Client: The target is a bacterial GAF domain-containing protein.

Target sequence: MTDFDDALQRLQALIQTGDVRGALAVLNARTGHRFTALYRFDDDVLRNVWFFDREQPEREAVEAMPVRASYCVFVRDRRATFRVDDADTDDRVADHPKRDQIRAYCGVPLLDDAGRMFGTVCHFDYRPLRISDENIALMEALAPLLQRYSANAGECEVDDAALALGEAACTSGPSANRPPLSAP

Starting binder: SEFEEALRFLAERWGVSEDFIIDWLEDRARRRGESPEEALRYYEARPLIRLYRELPGRPPVPQP

A model of the two together, with the target as the first chain:
């Protein structure tokens, strides 16, 4: 059994028990990147669902921002994996607002059963970094399993006026309406 | 105004210019078939203000 196959089995087991953040930590440990995270698209808003920072492993996050304010816009628009080893030398991100801060990024699309892209899982860092093709392939192999665990896991305070408008930071309102993420 | 406070705060938090956020709001309005001027005044300010109200009590998170 290859190292890739061993890693994949371990990651699949973590995800199947609902330990997505633990799976992100295992992926992160195989790279030099400080951050590994899972985001969901809510129209043109990017929502953080799972977040891992190797330097602050207890940090949890709920964040919403315009998709265009992140490199995840390139995964969405390309419908394909997007890799930047060094933003300073990559023309594709030269005019992007994150260029001077996020030097390395690798994101893969997350697809639902209908083949629709609903989010990304990515590694990123403030420093220039390369990622092996094998570790990209590992993320791509896990992507089909992550659909069930990519609903909004963060807190969302209910506001009746904002719910009526349907345009706020929360995609579906209270978490009680989310489908179950874990299958028995 | 609360919109101007939200705009300044979110621009800093997201690492973008205020003009970037205005352009983003105008793009949302165009996708709905609304004029950019009407959308900034009537519809898009509310989503920005809600994001502003939801985020200030949380530490910033590194962004991709």
């Amino acid at each position: 059994m290859t190292d890739f196959d061993d890693a994949l089995q371990r990651l699949q087991a973590l995800i199947q028990t609902g330990d997505v953040r633990g799976a992100l930590a295992v992926l992160n440990a195989r790279t030099g990147h400080r951050f590994t995270a899972l985001y969901r698209f809510d129209d043109d808003v990017l929502r953080n669902v799972w977040f891992f920072d190797r330097e602050q492993p207890e940090r949890e996050a709920v964040e919403a921002m315009p998709v265009r304010a992140s490199y995840c816009v390139f995964v969405r628009d390309r419908r394909a994996t997007f890799r930047v080893d060094d933003a300073d030398t990559d023309d594709r991100v030269a005019d992007h607002p994150k260029r001077d801060q996020i030097r390395a990024y690798c994101g893969v699309p997350l697809l639902d059963d209908a083949g629709r892209m609903f989010g990304t899982v990515c590694h990123f860092d403030y420093r220039p970094l390369r990622i092996s093709d094998e570790n990209i392939a590992l993320m791509e192999a896990l992507a089909p399993l992550l659909q069930r665990y990519s609903a909004n896991a963060g807190e969302c305070e209910v506001d009746d006026a904002a719910l009526a408008l349907g345009e706020a930071a929360c995609t579906s309102g209270p978490s009680a309406n989310r489908p179950p993420l874990s299958a028995p | 105004s609360e919109f101007e406070e939200a705009l300044r705060f979110l621009a800093e938090r997201w690492g973008v210019s205020e003009d970037f956020i205005i352009d983003w709001l105008e793009d949302r309005a165009r996708r709905r078939g609304e004029s950019p001027e009407e959308a900034l005044r009537y519809y898009e300010a509310r989503p920005l203000i809600r994001l502003y109200r939801e985020l200030p009590g949380r530490p910033p998170v590194p962004q991709p």

Consultant: None of these binders has been made or tested, so every structure and binding effect is a prediction.

Client: The first mutant carries R46E and R50S. Neither arginine, both in the binder's third helix, holds a steady target contact. What happens?

Consultant: It is predicted to strengthen binding and becomes the running best. The new residues make no lasting contact either, but the binder shifts, its Asp27 forming a salt bridge with target Arg68 and its Pro62 reaching target Tyr126. Any benefit seems indirect.

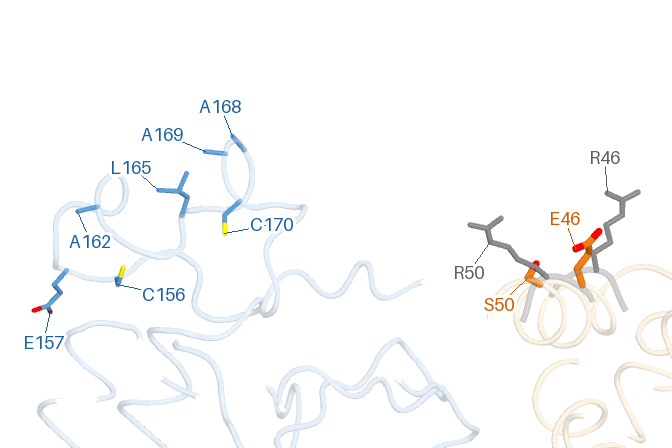
R46E and R50S near target Cys156, Glu157 and Leu165, with old side chains gray, new ones orange and target residues blue. Here and below, any dashes link polar atoms that lie close in one sampled model; the text follows the consensus of the predictions, so the two can differ.

Client: What about W14Y with R58E? Trp14, in the binder's first helix, lies against target Ala64, Met65 and Pro66 and hydrogen-bonds to Glu63, Ala64 and Lys98. Binder Arg58 only grazes the target.

Consultant: Expect a much weaker binder. The pose moves, Tyr14 loses the Glu63 bond and the packing against Ala64, and Glu58 finds no partner. The smaller ring may fit less well, though either edit could be responsible.

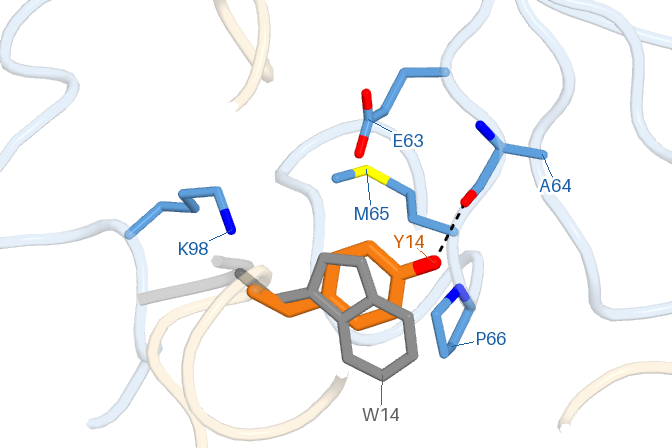
W14Y beside target Glu63, Ala64, Met65, Pro66 and Lys98.

Client: And F20A with R58D? Phe20, in the binder's second helix, rests on target Arg68, Ala69 and Pro97, while Arg58 is peripheral.

Consultant: This is predicted to weaken binding greatly, and no reliable pose emerges. Alanine probably cannot cover the surface the ring does, but the added acid may also matter.

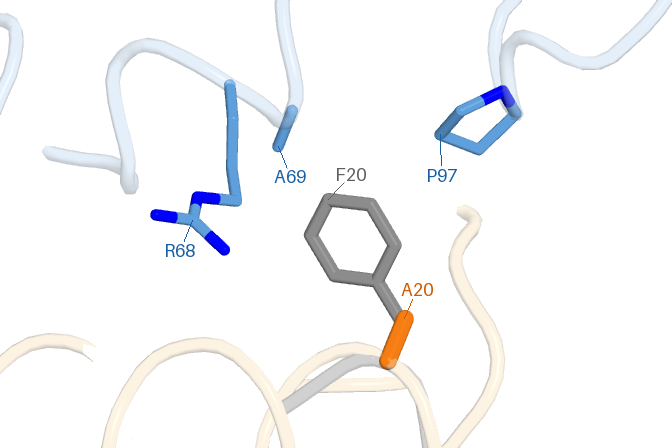
F20A with target Arg68, Ala69 and Pro97.

Client: Suppose F20Q comes with W24M. A turn along from Phe20, binder Trp24 hydrogen-bonds to target Asp44 and covers Val45, Pro66 and Arg68.

Consultant: The pair is expected to hurt badly, leaving the binder's placement uncertain. Flexible chains are likely poor substitutes for two broad rings, and methionine cannot donate tryptophan's hydrogen bond.

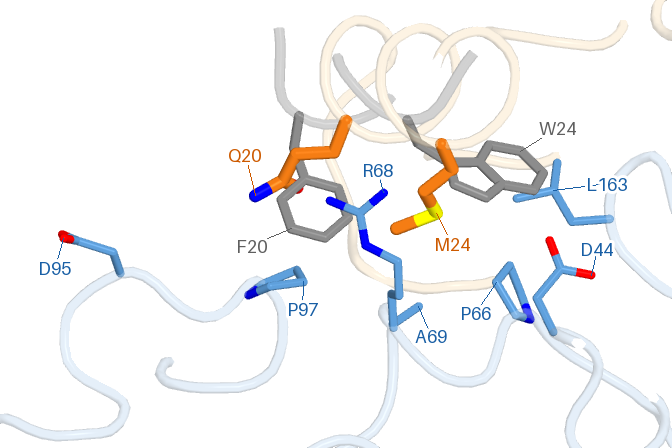
F20Q and W24M near target Asp44, Pro66, Arg68 and Pro97.

Client: How about R31K and V61P? Binder Arg31 forms salt bridges with target Asp43 and Asp44, and Val61, in the binder's tail, touches target Phe51 and Ala61.

Consultant: That mutant is expected to be a weaker binder. The pose shifts and neither new residue stays in contact. The tail's looser seating may contribute, but the edits cannot be separated.

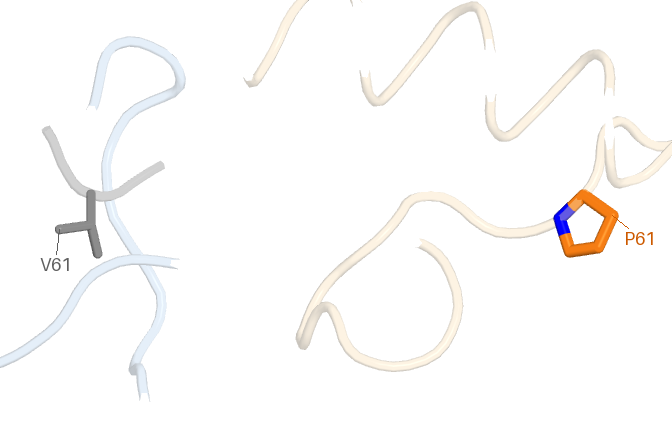
V61P, with no target residue close enough to draw.

Client: What if V61A replaces that valine, and E54A the third-helix glutamate paired with target Arg47?

Consultant: Binding is predicted to weaken. The binder moves and neither alanine engages the target, plausibly costing both a charge pair and some nonpolar packing.

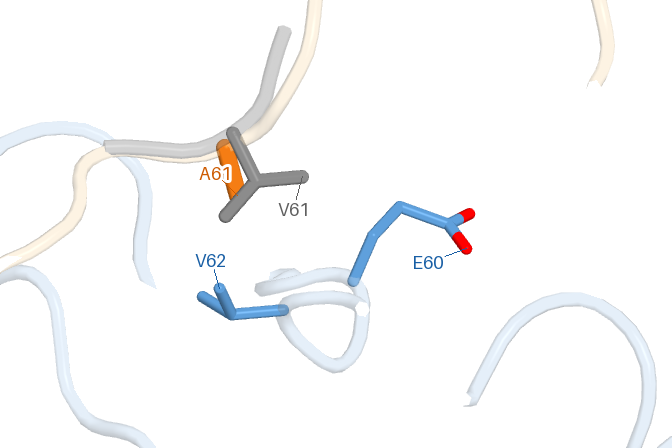
V61A near target Glu60 and Val62.

Client: Take R31A with P47F. Arg31 pairs with the two target aspartates, while Pro47, in the binder's third helix, has no steady contact.

Consultant: Together they are expected to help, and both carry forward in the running best. Ala31 gives up the salt bridges, but Phe47 settles against target Val45. The new hydrophobic contact may outweigh exposed charge pairs, which water competes for.

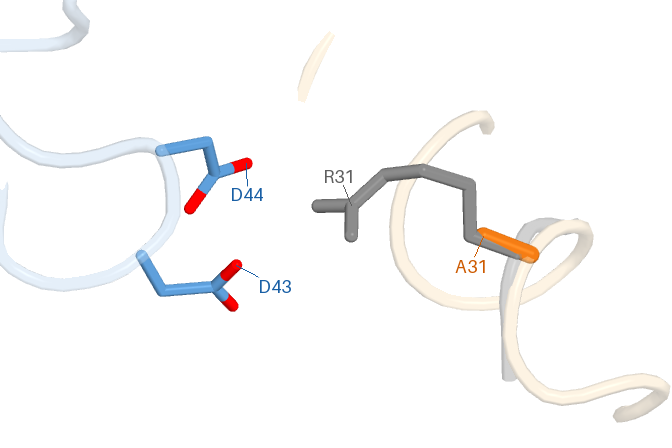
R31A beside target Asp43 and Asp44.

Client: And F20Y with R28K? Phe20 sits on target Arg68, Ala69 and Pro97, and binder Arg28 leans on target Asp44 in a salt bridge.

Consultant: These are predicted to weaken binding. Tyr20 keeps the packing and adds a hydrogen bond to the Arg68 backbone, and Lys28 pairs with target Asp43 as well as Asp44. Binder Asp27 stops packing against Arg68, but the contacts hardly explain the decline.

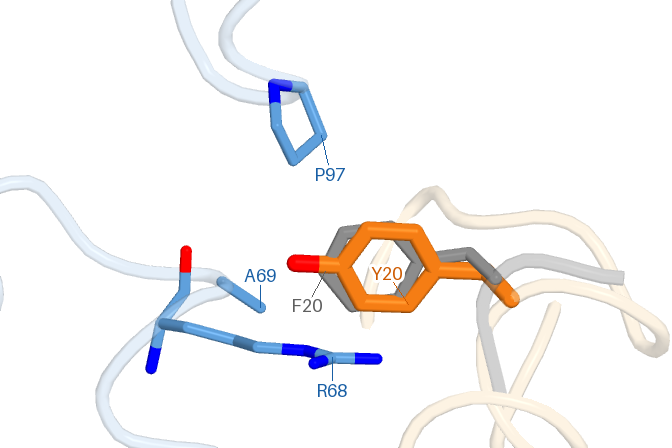
F20Y against target Arg68, Ala69 and Pro97.

Client: What about R28K, at that Asp44 contact, with L51I? Binder Leu51 brushes target Arg47 and Ala64.

Consultant: This is expected to be a weaker binder. Lys28 keeps the salt bridge, and Ile51 skims only Ala64. Both lysine mutants fall short, hinting that arginine's broad charged tip suits Asp44 better, although neither isolates the edit.

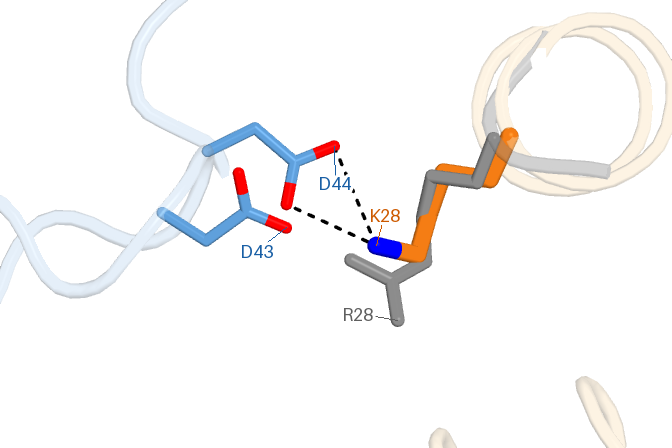
R28K beside target Asp43 and Asp44.

Client: Consider W14Q with F20M. The binder's Trp14 covers target Ala64 to Pro66, and its Phe20 covers target Arg68, Ala69 and Pro97.

Consultant: The prediction is far weaker binding, with no trustworthy pose. These neighboring patches probably need large, rigid rings.

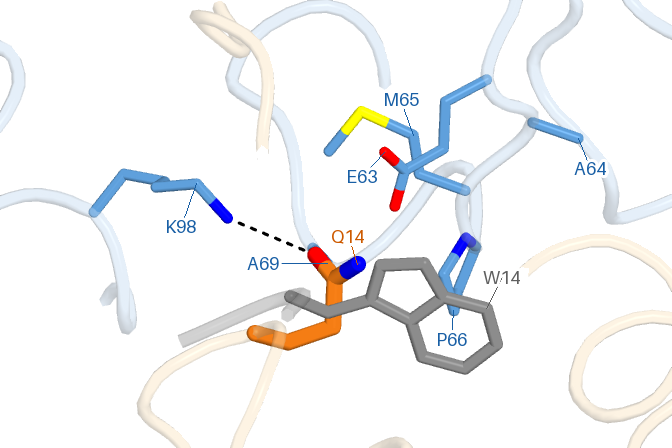
W14Q near target Glu63, Ala64, Met65, Pro66 and Lys98.

Client: How do L51Q and Q63I fare? Leu51 is at the interface's edge, while Gln63, in the binder's tail, hydrogen-bonds to target Tyr39 and also touches Glu63 and Met65.

Consultant: They are expected to hurt considerably. Gln51 just grazes target Ala64. Ile63 meets target Met65 and Lys98 without hydrogen bonding, and binder Arg13 and Trp14 lose bonds to target Val62 and Glu63, respectively. This partly polar site may favor an amide.

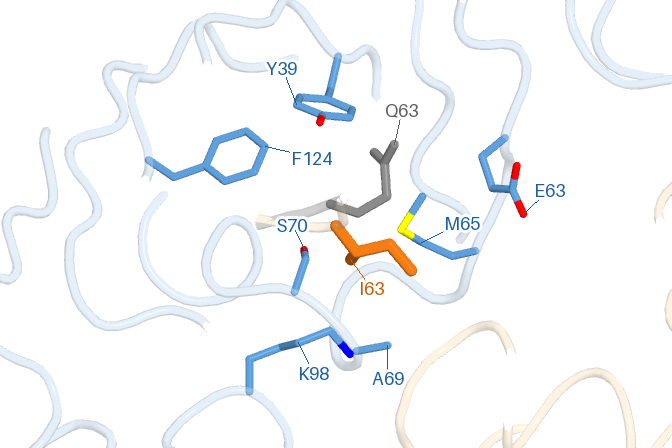
Q63I among target Tyr39, Glu63, Met65 and Lys98.

Client: And Q63H at that site, with R28T replacing the arginine paired with target Asp44?

Consultant: A much weaker binder is expected. Thr28 loses contact, presumably being short and uncharged. His63 touches target Glu63, Met65 and Lys98 but forms no hydrogen bond, so polarity alone may not suffice.

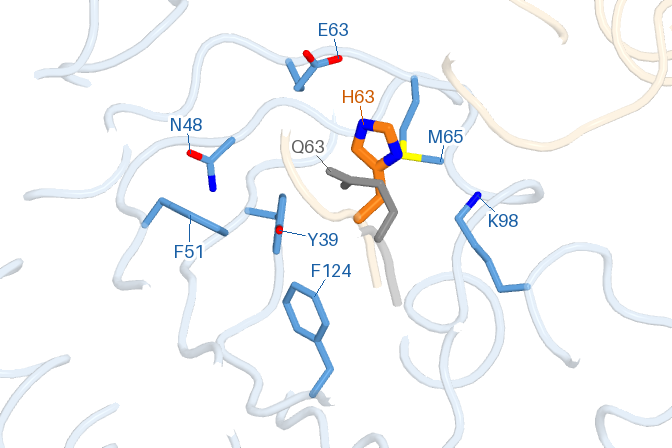
Q63H among target Tyr39, Glu63, Met65 and Lys98.

Client: What of P56K with V61P? In the binder's tail, Pro56 touches target Val62, and Val61 now touches target Phe51, Arg59 and Ala61.

Consultant: This is expected to be a stronger binder and becomes the running best. Lys56 has no steady partner, but Pro61 lies along target Ala61, Val62 and Glu63. Binder Arg58 takes up Val62, binder Pro62 gains target Phe51 and Arg59, and binder Gln63 leaves target Tyr39. Proline may stiffen the tail usefully, but its earlier showing suggests that depends on the surrounding sequence.

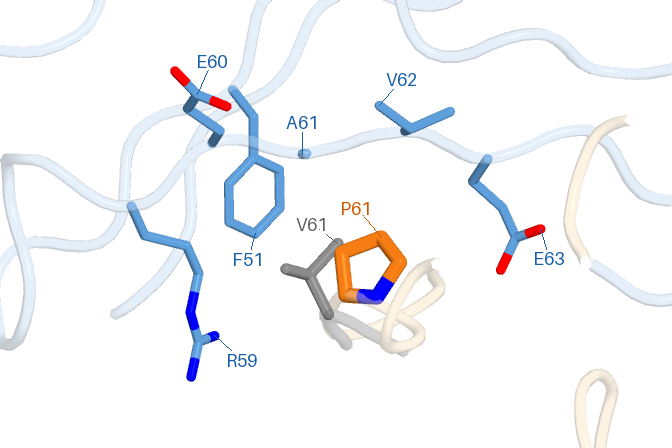
V61P alongside target Ala61, Val62 and Glu63.

Client: Then L55A with P64I? Binder Leu55 rests on target Glu63 and Ala64. The terminal Pro64 nestles among target Tyr39, Cys72, Tyr105 and Phe124, with a backbone hydrogen bond to Tyr71.

Consultant: That is predicted to weaken binding. The pose shifts, Ala55 scarcely reaches Glu63, and Ile64 moves toward target Phe35 and Phe51, losing the Tyr71 bond. Proline's compact ring probably fits the aromatic pocket better.

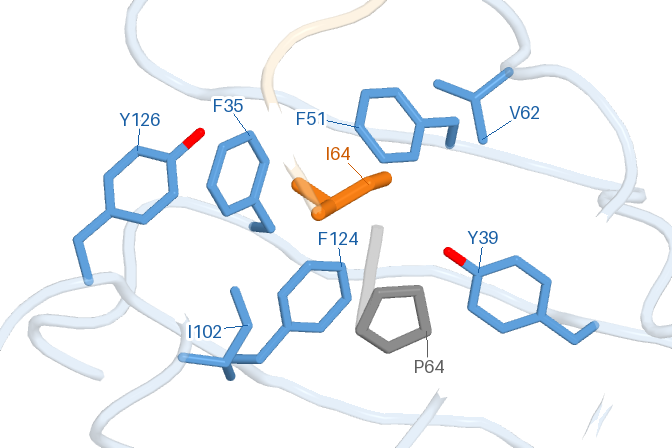
P64I near target Phe35, Phe51, Val62 and Phe124.

Client: What about W24D and P59I? Trp24 spans target Asp44, Val45, Pro66 and Arg68, whereas binder Pro59 only brushes target Val62.

Consultant: They are expected to hurt greatly. The binder shifts, Ile59 makes no stable contact, and Asp24 keeps only a salt bridge with Arg68. That likely cannot repay the lost ring, especially beside acidic Asp44.

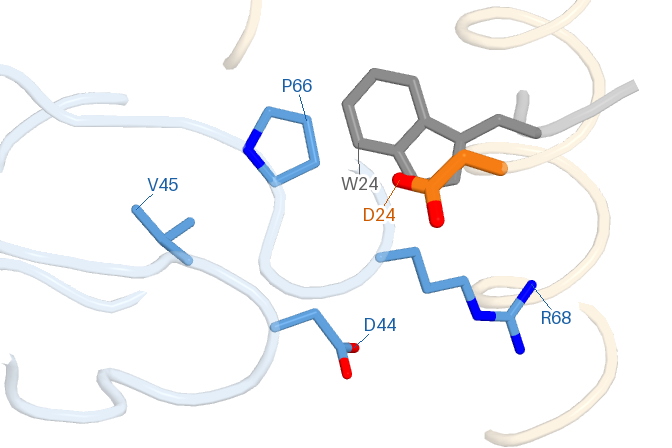
W24D with target Asp44, Val45, Pro66 and Arg68.

Client: And P61F with Q63F? Binder Pro61 lines target Ala61 to Glu63, and binder Gln63 now hydrogen-bonds to target Glu63 and Lys98.

Consultant: Weaker binding is predicted. Phe61 reaches target Phe51 and Arg59, but Phe63 loses those hydrogen bonds, and binder Pro62 leaves target Arg59 and Phe124. The bulky rings may push the tail out of place.

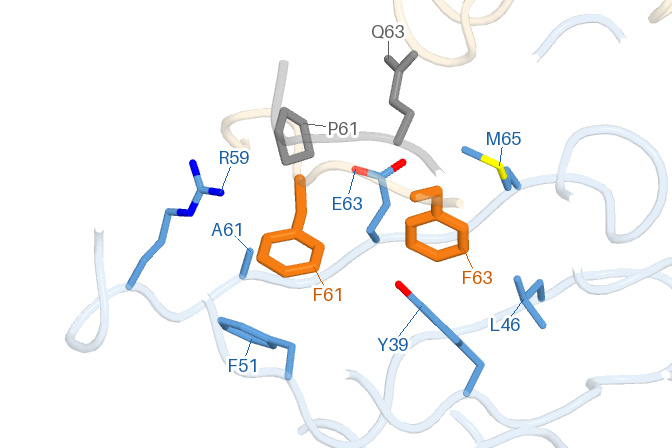
P61F and Q63F near target Phe51, Arg59, Glu63 and Met65.

Client: How about P62W with Q63M? Beside the hydrogen-bonding Gln63, binder Pro62 sits among target Phe35, Phe51, Arg59 and Phe124.

Consultant: This mutant is expected to be a weaker binder. Trp62 abandons the pocket for target Leu181, and Met63 has no steady contact. Tryptophan may be too large, while methionine lacks the amide.

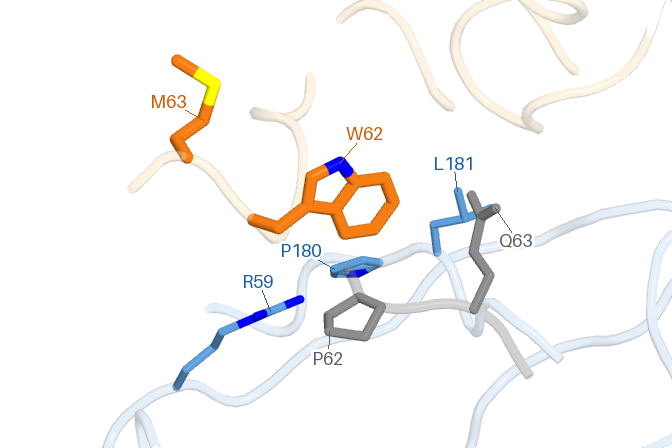
P62W and Q63M with target Arg59, Pro180 and Leu181.

Client: And R28S with P62L, changing the arginine at target Asp44 and the proline in that pocket?

Consultant: They are predicted to weaken binding sharply. In a shifted pose, Ser28 merely skims Asp44, and Leu62 grazes target Gln56, Arg59 and Tyr126. The loss of a salt bridge and of proline's shape probably both contribute.

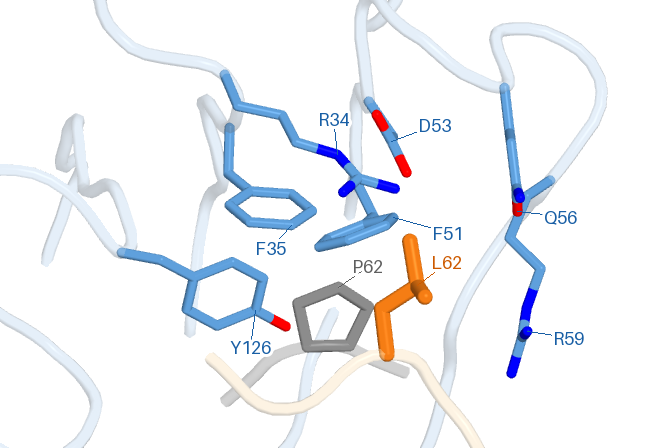
P62L near target Phe35, Phe51, Gln56, Arg59 and Tyr126.

Client: Which design is best overall?

Consultant: The one combining R46E, R50S, R31A, P47F, P56K and V61P. It has a confidently modelled interface and is expected to bind far more strongly than the start.

Final sequence: SEFEEALRFLAERWGVSEDFIIDWLEDRARARGESPEEALRYYEAEFLISLYRELKGRPPPPQP

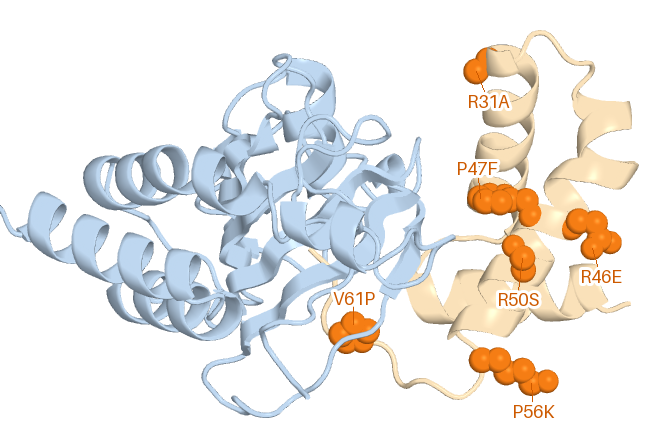
The final complex, with the target pale blue, the binder pale orange and side chains that differ from the start as orange spheres.

Client: What does this target want from a binder?

Consultant: Edits came in pairs, so individual roles are inferred. The predictions favor large rings on the binder's helices: Trp14 over target Ala64 to Pro66, Phe20 against target Arg68, Ala69 and Pro97, Trp24 across target Asp44, Val45 and Pro66, and probably Phe47 on target Val45. Around them, binder Arg13, Asp27, Arg28 and Glu54 pair with target Glu63, Arg68, Asp44 and Arg47, respectively, while arginine at binder position 31 appears dispensable.

In the tail, they favor compact Pro62 and Pro64 among the target's aromatic residues, with a hydrogen-bonding Gln63 between them and, alongside Lys56, Pro61. They disfavor shrinking the helical rings, replacing Arg28 or Gln63, and putting bulkier hydrophobic side chains in place of the tail's pocket prolines.